# Substitutions in a minibinder against a DUF4440 domain-containing protein

The starting design is a helical minibinder of 88 residues that sits against its target, a DUF4440 domain-containing protein from Pseudomonadota, mainly through its second and third helices.

Target sequence: MRIAAFGAALTLTASMAMADAKQEVLDSLHAFNVRFNEYTVTKNVDGLVGLYSDDTLWIEQNKPLVQGQDAVRQTFAFLASKDAVNDHSIDKLVVADDGSLAVMVGTAIVKVEEFNLDTTGTFLFVLRPHEDSWQIVTDMWHQHQPHDTQQ

Starting binder sequence: MTEKERKQVDATADQVIAAAENGEDGSDIPMMDLLKLAAAAIDELEADGDNELADKLKMMFEDGMKLGDEARKAMIDELAEYLIKKRA

In silico complex, binder last:
């Protein structure tokens, strides 16, 4: 009885600690997305590039992948130069049990007033822990067709 | 514009010209690449004082992104015409 009660209490405490740790990881990924969006709103290109690893993979539709921060900087600098709206919302988070890796899938809305452009796409980030936050090691995005915003 | 940005824009220009020569609407060219190319072309036209053609390209780009295959093909053909003329 006492050994069984002690073992059950230890098992329950460990399970609650694992649930709390996972929730902290999820909260930190939501905070990462908030920071990403703050950088796009303030046109902070250096901040955006800093969210990516030095050897990040950048994967655009119909193009070979590229490695490094140059493509990241070029894209965000261009969008900033056009006063573009670039807003990310999270649709799904998948996190490794030990928190060593995360996948963020979401929707990007891009608007450029000069061209009366209002487009939607799906983004996929692979992230790993970096300092007290996360760093993007792979960025893939898929542009939806103009007539079909549900794909 | 940096040398890397210029090379990317030139590669997109090649894709647009090829699409026009083949009678295609350029639907396989990523929207961001077309946007960067169109923006560069419009900036050059505005710097040269050709605001009427710049405004025409803006309208054709919007129509090509919104209205379907015929408007997109017309946009591709107009961009290609400008690019070929500029290179001559």

Every structure here is predicted, and every statement about binding is inferred from those predictions, with nothing measured.

On binder helix 2, Met31, Met32, Leu35, Lys36, Ala39 and Ile42 cover a largely hydrophobic target surface built around Phe78, Leu79, Phe115 and Leu117. Helix 3 runs beside target residues Glu114 to Leu117, offering Lys58, Phe61, Glu62, Met65 and Lys66. The binder loop before helix 2 meets a polar target loop at Asn62 and Lys63. Each step alters the incumbent, the best design so far, and is judged against it.

## Step 1: Asp28Pro

According to the structural model, Asp28Pro leaves binding essentially unaffected. This binder loop residue hydrogen bonds to target Asn62 through its backbone, and proline keeps that bond, which may be why the side chain matters little. The starting design remains the incumbent.

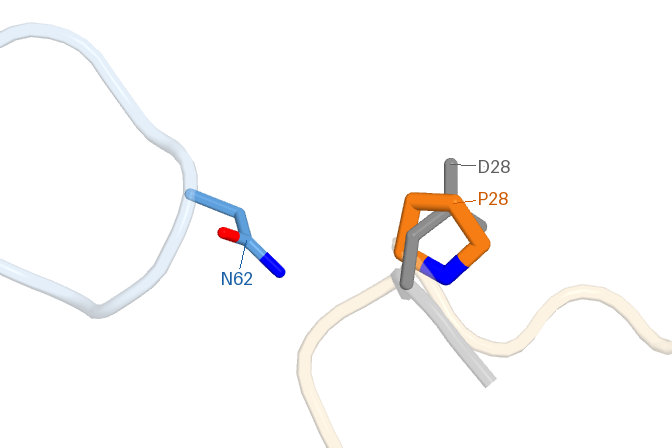
Asp28Pro beside target Asn62, with the old side chain in gray, the new one in orange and the target in blue. Throughout, dashed lines are the polar contacts of just the one model drawn; a bond that most other predictions lack is treated as absent in the text.

## Step 2: Glu62Gly

The Glu62Gly form of the binder is predicted to grip the target far more tightly. On helix 3, Glu62 rests against target Asn116 and hydrogen bonds to it, whereas glycine makes a backbone-to-backbone hydrogen bond with target Phe115. Removing the side chain probably lets the main chains approach, outweighing lost contacts with target Asp70, Thr119 and His147. This variant becomes the incumbent.

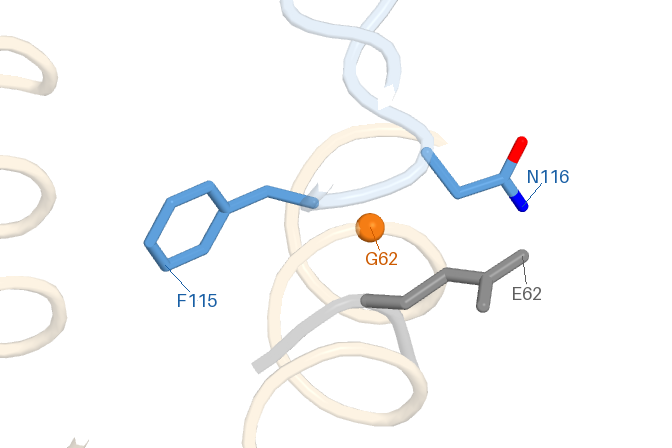
Glu62Gly with target Phe115 and Asn116.

## Step 3: Pro30Asn+Met75Phe

Carrying Pro30Asn+Met75Phe, the binder improves on the incumbent in predicted binding. In the loop, Asn30 keeps proline's contact with target Lys63 and adds hydrogen bonds to target Glu60 and the Gln61 backbone, while binder Met31 settles against target Leu117. Binder position 75, on helix 4, has no steady target contact before or after. An amide suits the polar target loop, but the effects of the two substitutions cannot be separated. Both are carried forward.

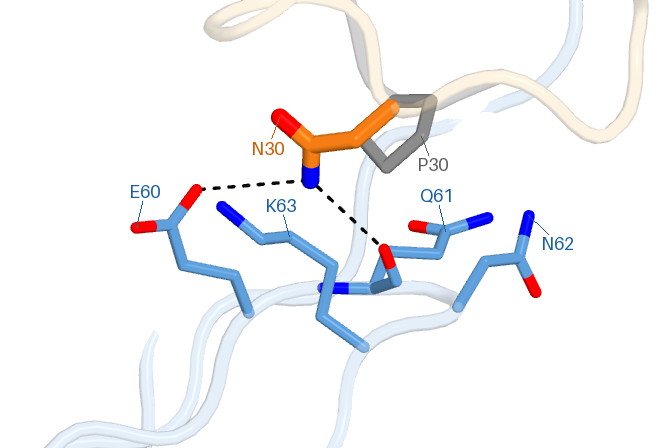
Pro30Asn with target Glu60, Gln61, Asn62 and Lys63.

## Step 4: Ala39Tyr

In the structural model, Ala39Tyr greatly decreases binding. Alanine on helix 2 fits against target Phe78 and Phe115. Tyrosine also reaches target Lys82, Val112 and Glu114, hydrogen bonding to the last, but binder Asp63 loses its hydrogen bond to target Asn116. More contact need not mean a better fit, and the ring may be too bulky here. Ala39 stays.

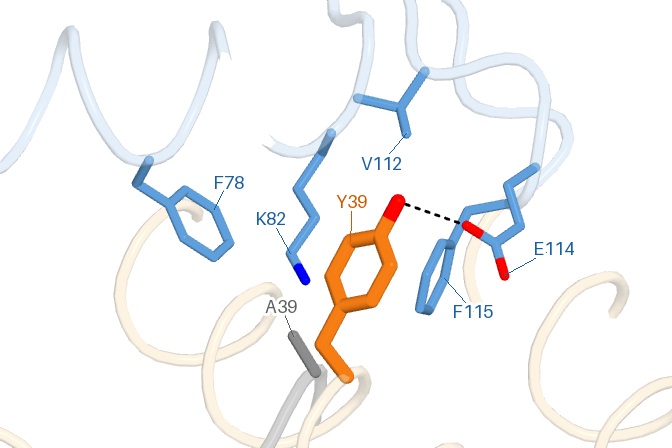
Ala39Tyr with target Phe78, Lys82, Val112, Glu114 and Phe115.

## Step 5: Lys58Arg

The Lys58Arg form is expected to grip the target about as tightly as the incumbent. Both long, positive side chains reach from helix 3 to lie against target Glu114 and Phe115 and form a salt bridge with Glu114. Some contacts elsewhere lapse without evident cost, and Lys58 is retained.

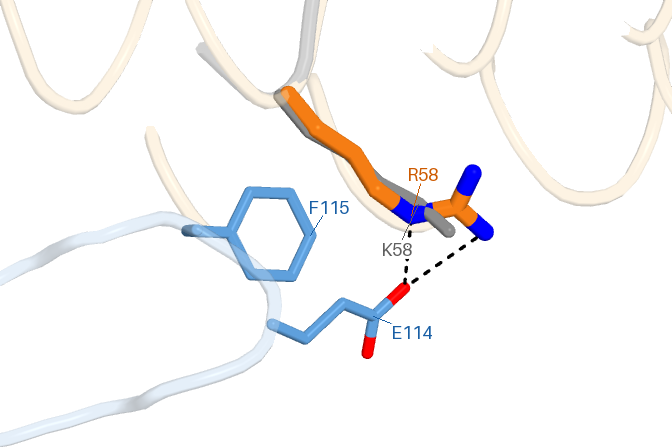
Lys58Arg with target Glu114 and Phe115.

## Step 6: Met31Leu

With Met31Leu, the binder is about unchanged in predicted binding. At the start of helix 2, methionine touches target Leu117 and Gln143, while the shorter leucine reaches only Gln143. That loss appears tolerable, as does the loss of binder Asp63's bond to target Asn116. The incumbent keeps Met31.

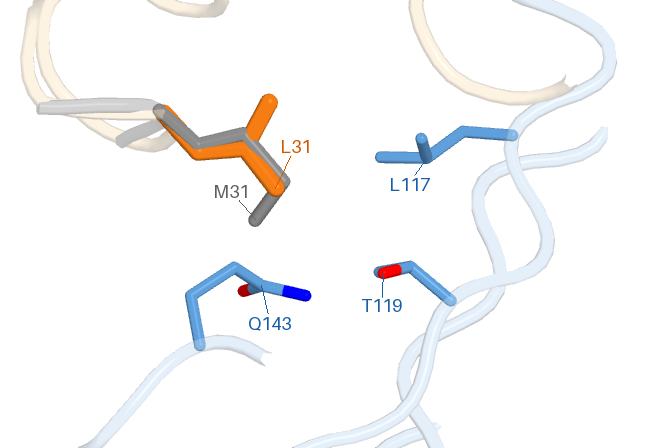
Met31Leu with target Leu117, Thr119 and Gln143.

## Step 7: Lys36Leu

The model indicates that Lys36Leu decreases binding. Both side chains lie against target Phe78 from helix 2, so the contacts do not explain the drop. A branched side chain may follow the ring less well than lysine's flexible one. Lys36 stays.

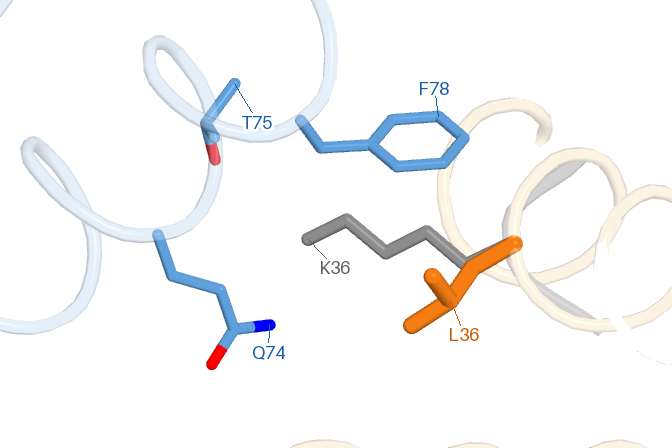
Lys36Leu with target Gln74, Thr75 and Phe78.

## Step 8: Lys58Val

The Lys58Val form is predicted to hold the target far less tightly. It cannot be placed on the target reliably, so its contacts are unknown. Valine lacks the reach and charge that lysine and arginine share, suggesting that pairing with target Glu114, packing on target Phe115, or both are important. The incumbent stands.

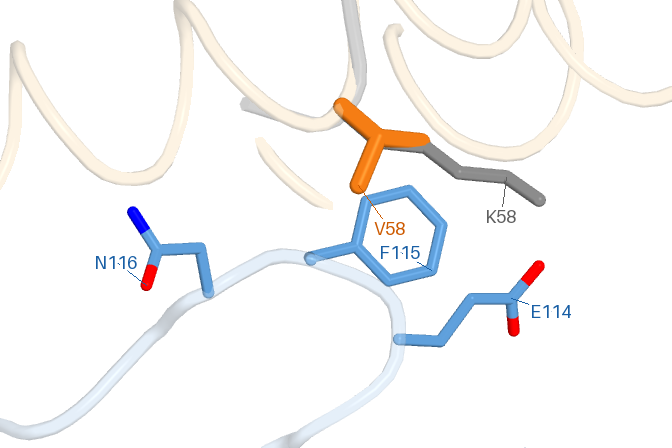
Lys58Val laid onto the earlier design's pose, with target Glu114, Phe115 and Asn116.

## Step 9: Asn30Leu

Carrying Asn30Leu, the binder is severely impaired in predicted binding, and the model finds no dependable arrangement for the complex. Leucine is close to asparagine in size, but its side chain cannot hydrogen bond to target Glu60 or Gln61 and probably suits that polar loop poorly. Asn30 is kept.

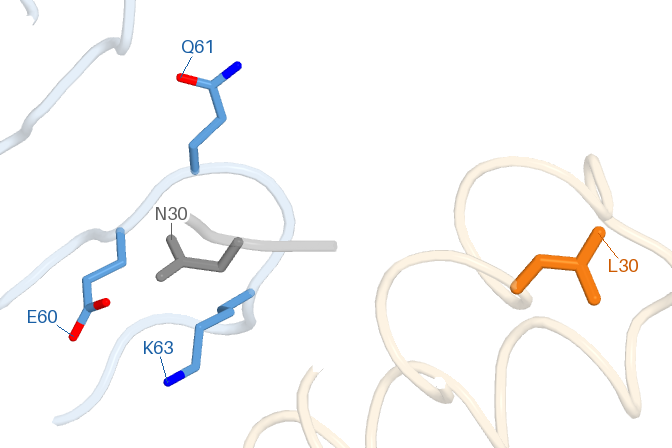
Asn30Leu laid onto the earlier design's pose, with target Glu60, Gln61 and Lys63.

## Step 10: Lys36Glu

According to the model, Lys36Glu weakens binding. Glutamate still touches target Phe78 and even adds a hydrogen bond to target Gln74, so the contacts give no clear cause. A shorter chain bringing negative charge near the aromatic ring may be unfavorable. The substitution is set aside.

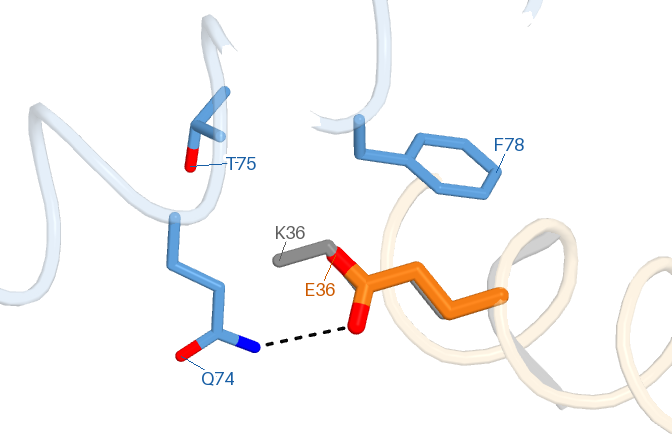
Lys36Glu with target Gln74, Thr75 and Phe78.

## Step 11: Met32Gln+Phe61Tyr

The Met32Gln+Phe61Tyr form has a much looser predicted grip. Binder Met32 nestles against target Phe78 and Leu79, whereas glutamine only grazes target Glu60, Thr75 and Trp141, and binder Met31 leaves target Leu117. Tyr61 keeps phenylalanine's contacts with target Phe115 and Leu117. Lost hydrophobic packing at position 32 is a plausible cause, though the added hydroxyl at 61 could contribute. Neither is kept.

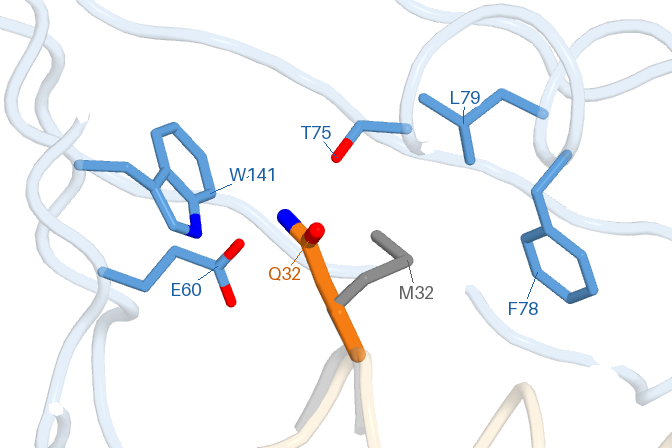
Met32Gln with target Glu60, Thr75, Phe78, Leu79 and Trp141.

## Step 12: Lys36Met

Bearing Lys36Met, the binder roughly matches the incumbent in computed binding. Methionine keeps the contact with target Phe78 and adds target Gln74. Read alongside leucine and glutamate, this suggests that the position favors a long, unbranched, nonacidic side chain, with positive charge optional. Lys36 remains.

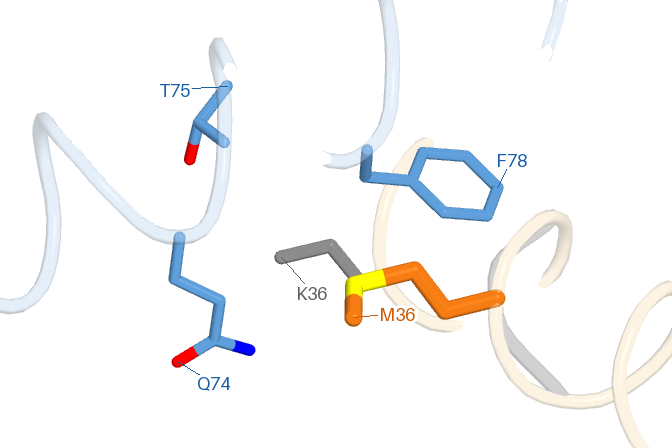
Lys36Met with target Gln74, Thr75 and Phe78.

## Step 13: Asp55Asn

As modelled, Asp55Asn makes little difference to binding. Neither residue at this helix 3 position contacts the target consistently, so removing the charge presumably goes unfelt at the interface. The incumbent is unchanged.

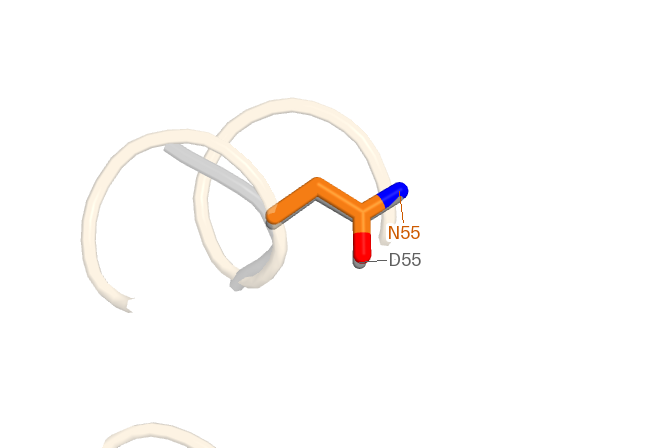
Asp55Asn, with no target residue near enough to be drawn.

## Step 14: Ile42Ser

The Ile42Ser form is predicted to grip the target more tightly. Isoleucine on helix 2 presses against target Phe115, while serine only brushes it and binder Ala38, a turn away, now meets the ring. The smaller residue may let the helix seat more closely around Phe115. This variant becomes the incumbent.

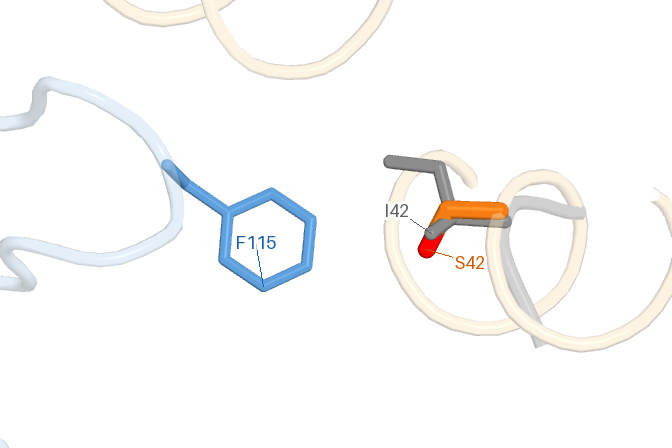
Ile42Ser with target Phe115.

## Step 15: Lys4Gln

With Lys4Gln, predicted binding is about level with the incumbent's. Either side chain on helix 1 makes only glancing contact with target Gln74, and the starting salt bridge to target Asp70 is already absent, so there seems little to lose. Lys4 stays.

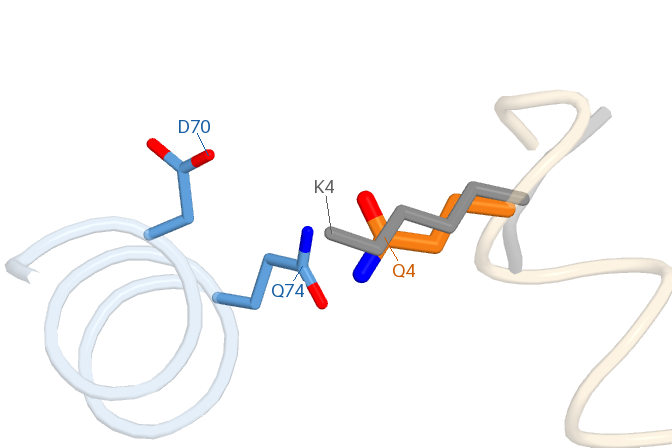
Lys4Gln with target Asp70 and Gln74.

## Step 16: Gly62Ala

In the structural model, Gly62Ala decreases binding. Alanine touches target Asn116 but gives up the backbone hydrogen bond with target Phe115, and binder Met59 loses its packing and backbone bond with Asn116. Salt bridges to target Asp70 and Lys82 return without making up the difference. Even a methyl group seems to hold the chains apart, and Gly62 is retained.

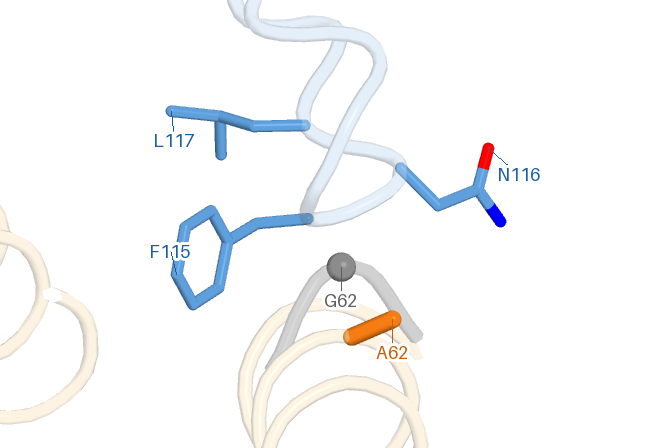
Gly62Ala with target Phe115, Asn116 and Leu117.

## Step 17: Met65Ile

The Met65Ile form is expected to hold the target about as tightly as the incumbent. Both residues pack from helix 3 against target Leu117, which apparently accepts either hydrophobic shape. Met65 stays.

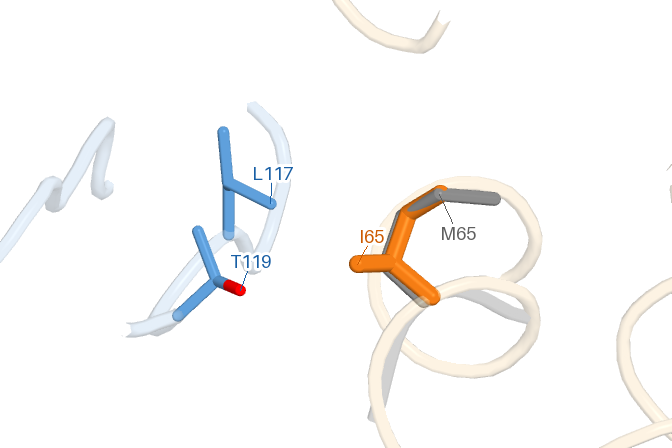
Met65Ile with target Leu117 and Thr119.

## Step 18: Ala39Ser

Carrying Ala39Ser, the binder is essentially unchanged in modelled binding. Serine preserves the contacts with target Phe78 and Phe115 and adds a hydrogen bond to target Lys82, with no clear benefit. The contrast with tyrosine suggests that small size matters most here. Ala39 is kept.

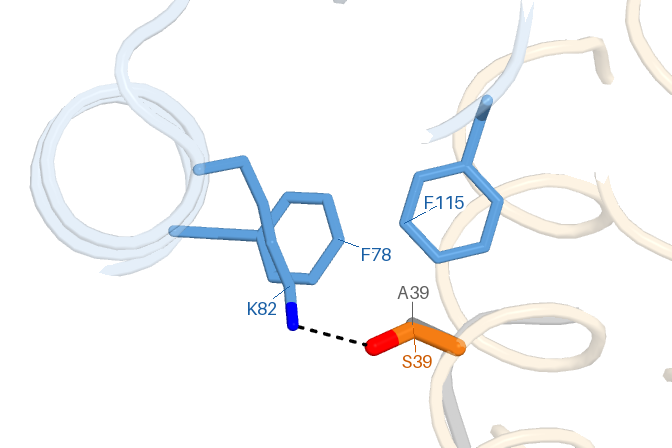
Ala39Ser with target Phe78, Lys82 and Phe115.

## Step 19: Met31Leu+Gly62Val

According to the model, Met31Leu+Gly62Val sharply decreases binding. Leu31 keeps target Gln143 but loses Leu117 and Thr119. Val62 touches target Phe115 without the backbone hydrogen bond, and binder Met59 and Asp63 let go of target Asn116. Valine is the likelier cause, since Met31Leu alone is neutral in an earlier incumbent and even alanine at 62 is unfavorable, but it is not tested alone. Neither is kept.

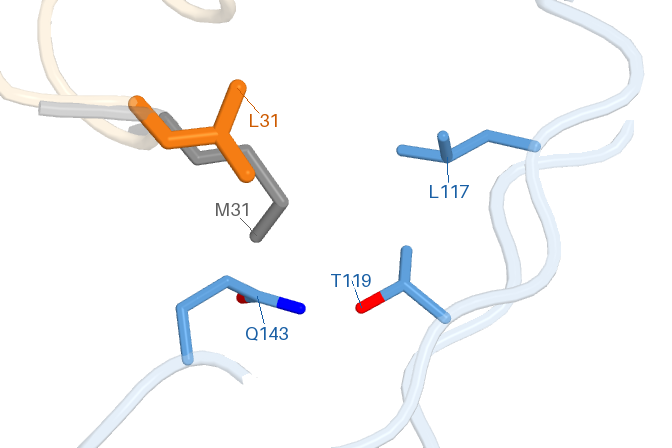
Met31Leu with target Leu117, Thr119 and Gln143.

## The resulting design

The best design overall is the step 14 incumbent, which carries Pro30Asn+Ile42Ser+Glu62Gly+Met75Phe. It is predicted to bind far better than the start, and its interface is modelled with confidence.

Final binder sequence: MTEKERKQVDATADQVIAAAENGEDGSDINMMDLLKLAAAASDELEADGDNELADKLKMMFGDGMKLGDEARKAFIDELAEYLIKKRA

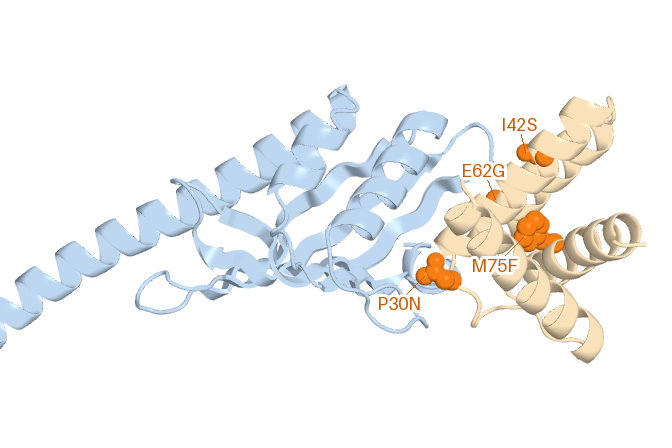
The whole final complex, with the target in pale blue, the binder in pale orange and side chains that differ from the start as orange spheres.

## What this target wants from a binder

The predictions favor close hydrophobic cover of target Phe78, Leu79, Phe115 and Leu117, supplied by binder Met31, Met32, Leu35, Phe61 and Met65. Positions 31 and 65 each tolerate a similar hydrophobic residue, while making 32 and 61 more polar together is strongly disfavored. Binder position 36 does better with lysine or methionine than with leucine or glutamate.

Around target Phe115, the predictions favor small binder residues: alanine or serine at 39, serine over isoleucine at 42, and above all glycine at 62. With that glycine, helix 3 bonds to the target backbone, and binder Met59, Asp63 and Lys66 hydrogen bond to target Asn116.

At the polar edges, they favor a long, positive side chain at binder position 58 to pair with target Glu114, and asparagine at 30 to bond with the target loop around Gln61. The changes to avoid are branched hydrophobic residues at these two positions and added bulk at 39 or 62, even when the larger side chain brings new contacts.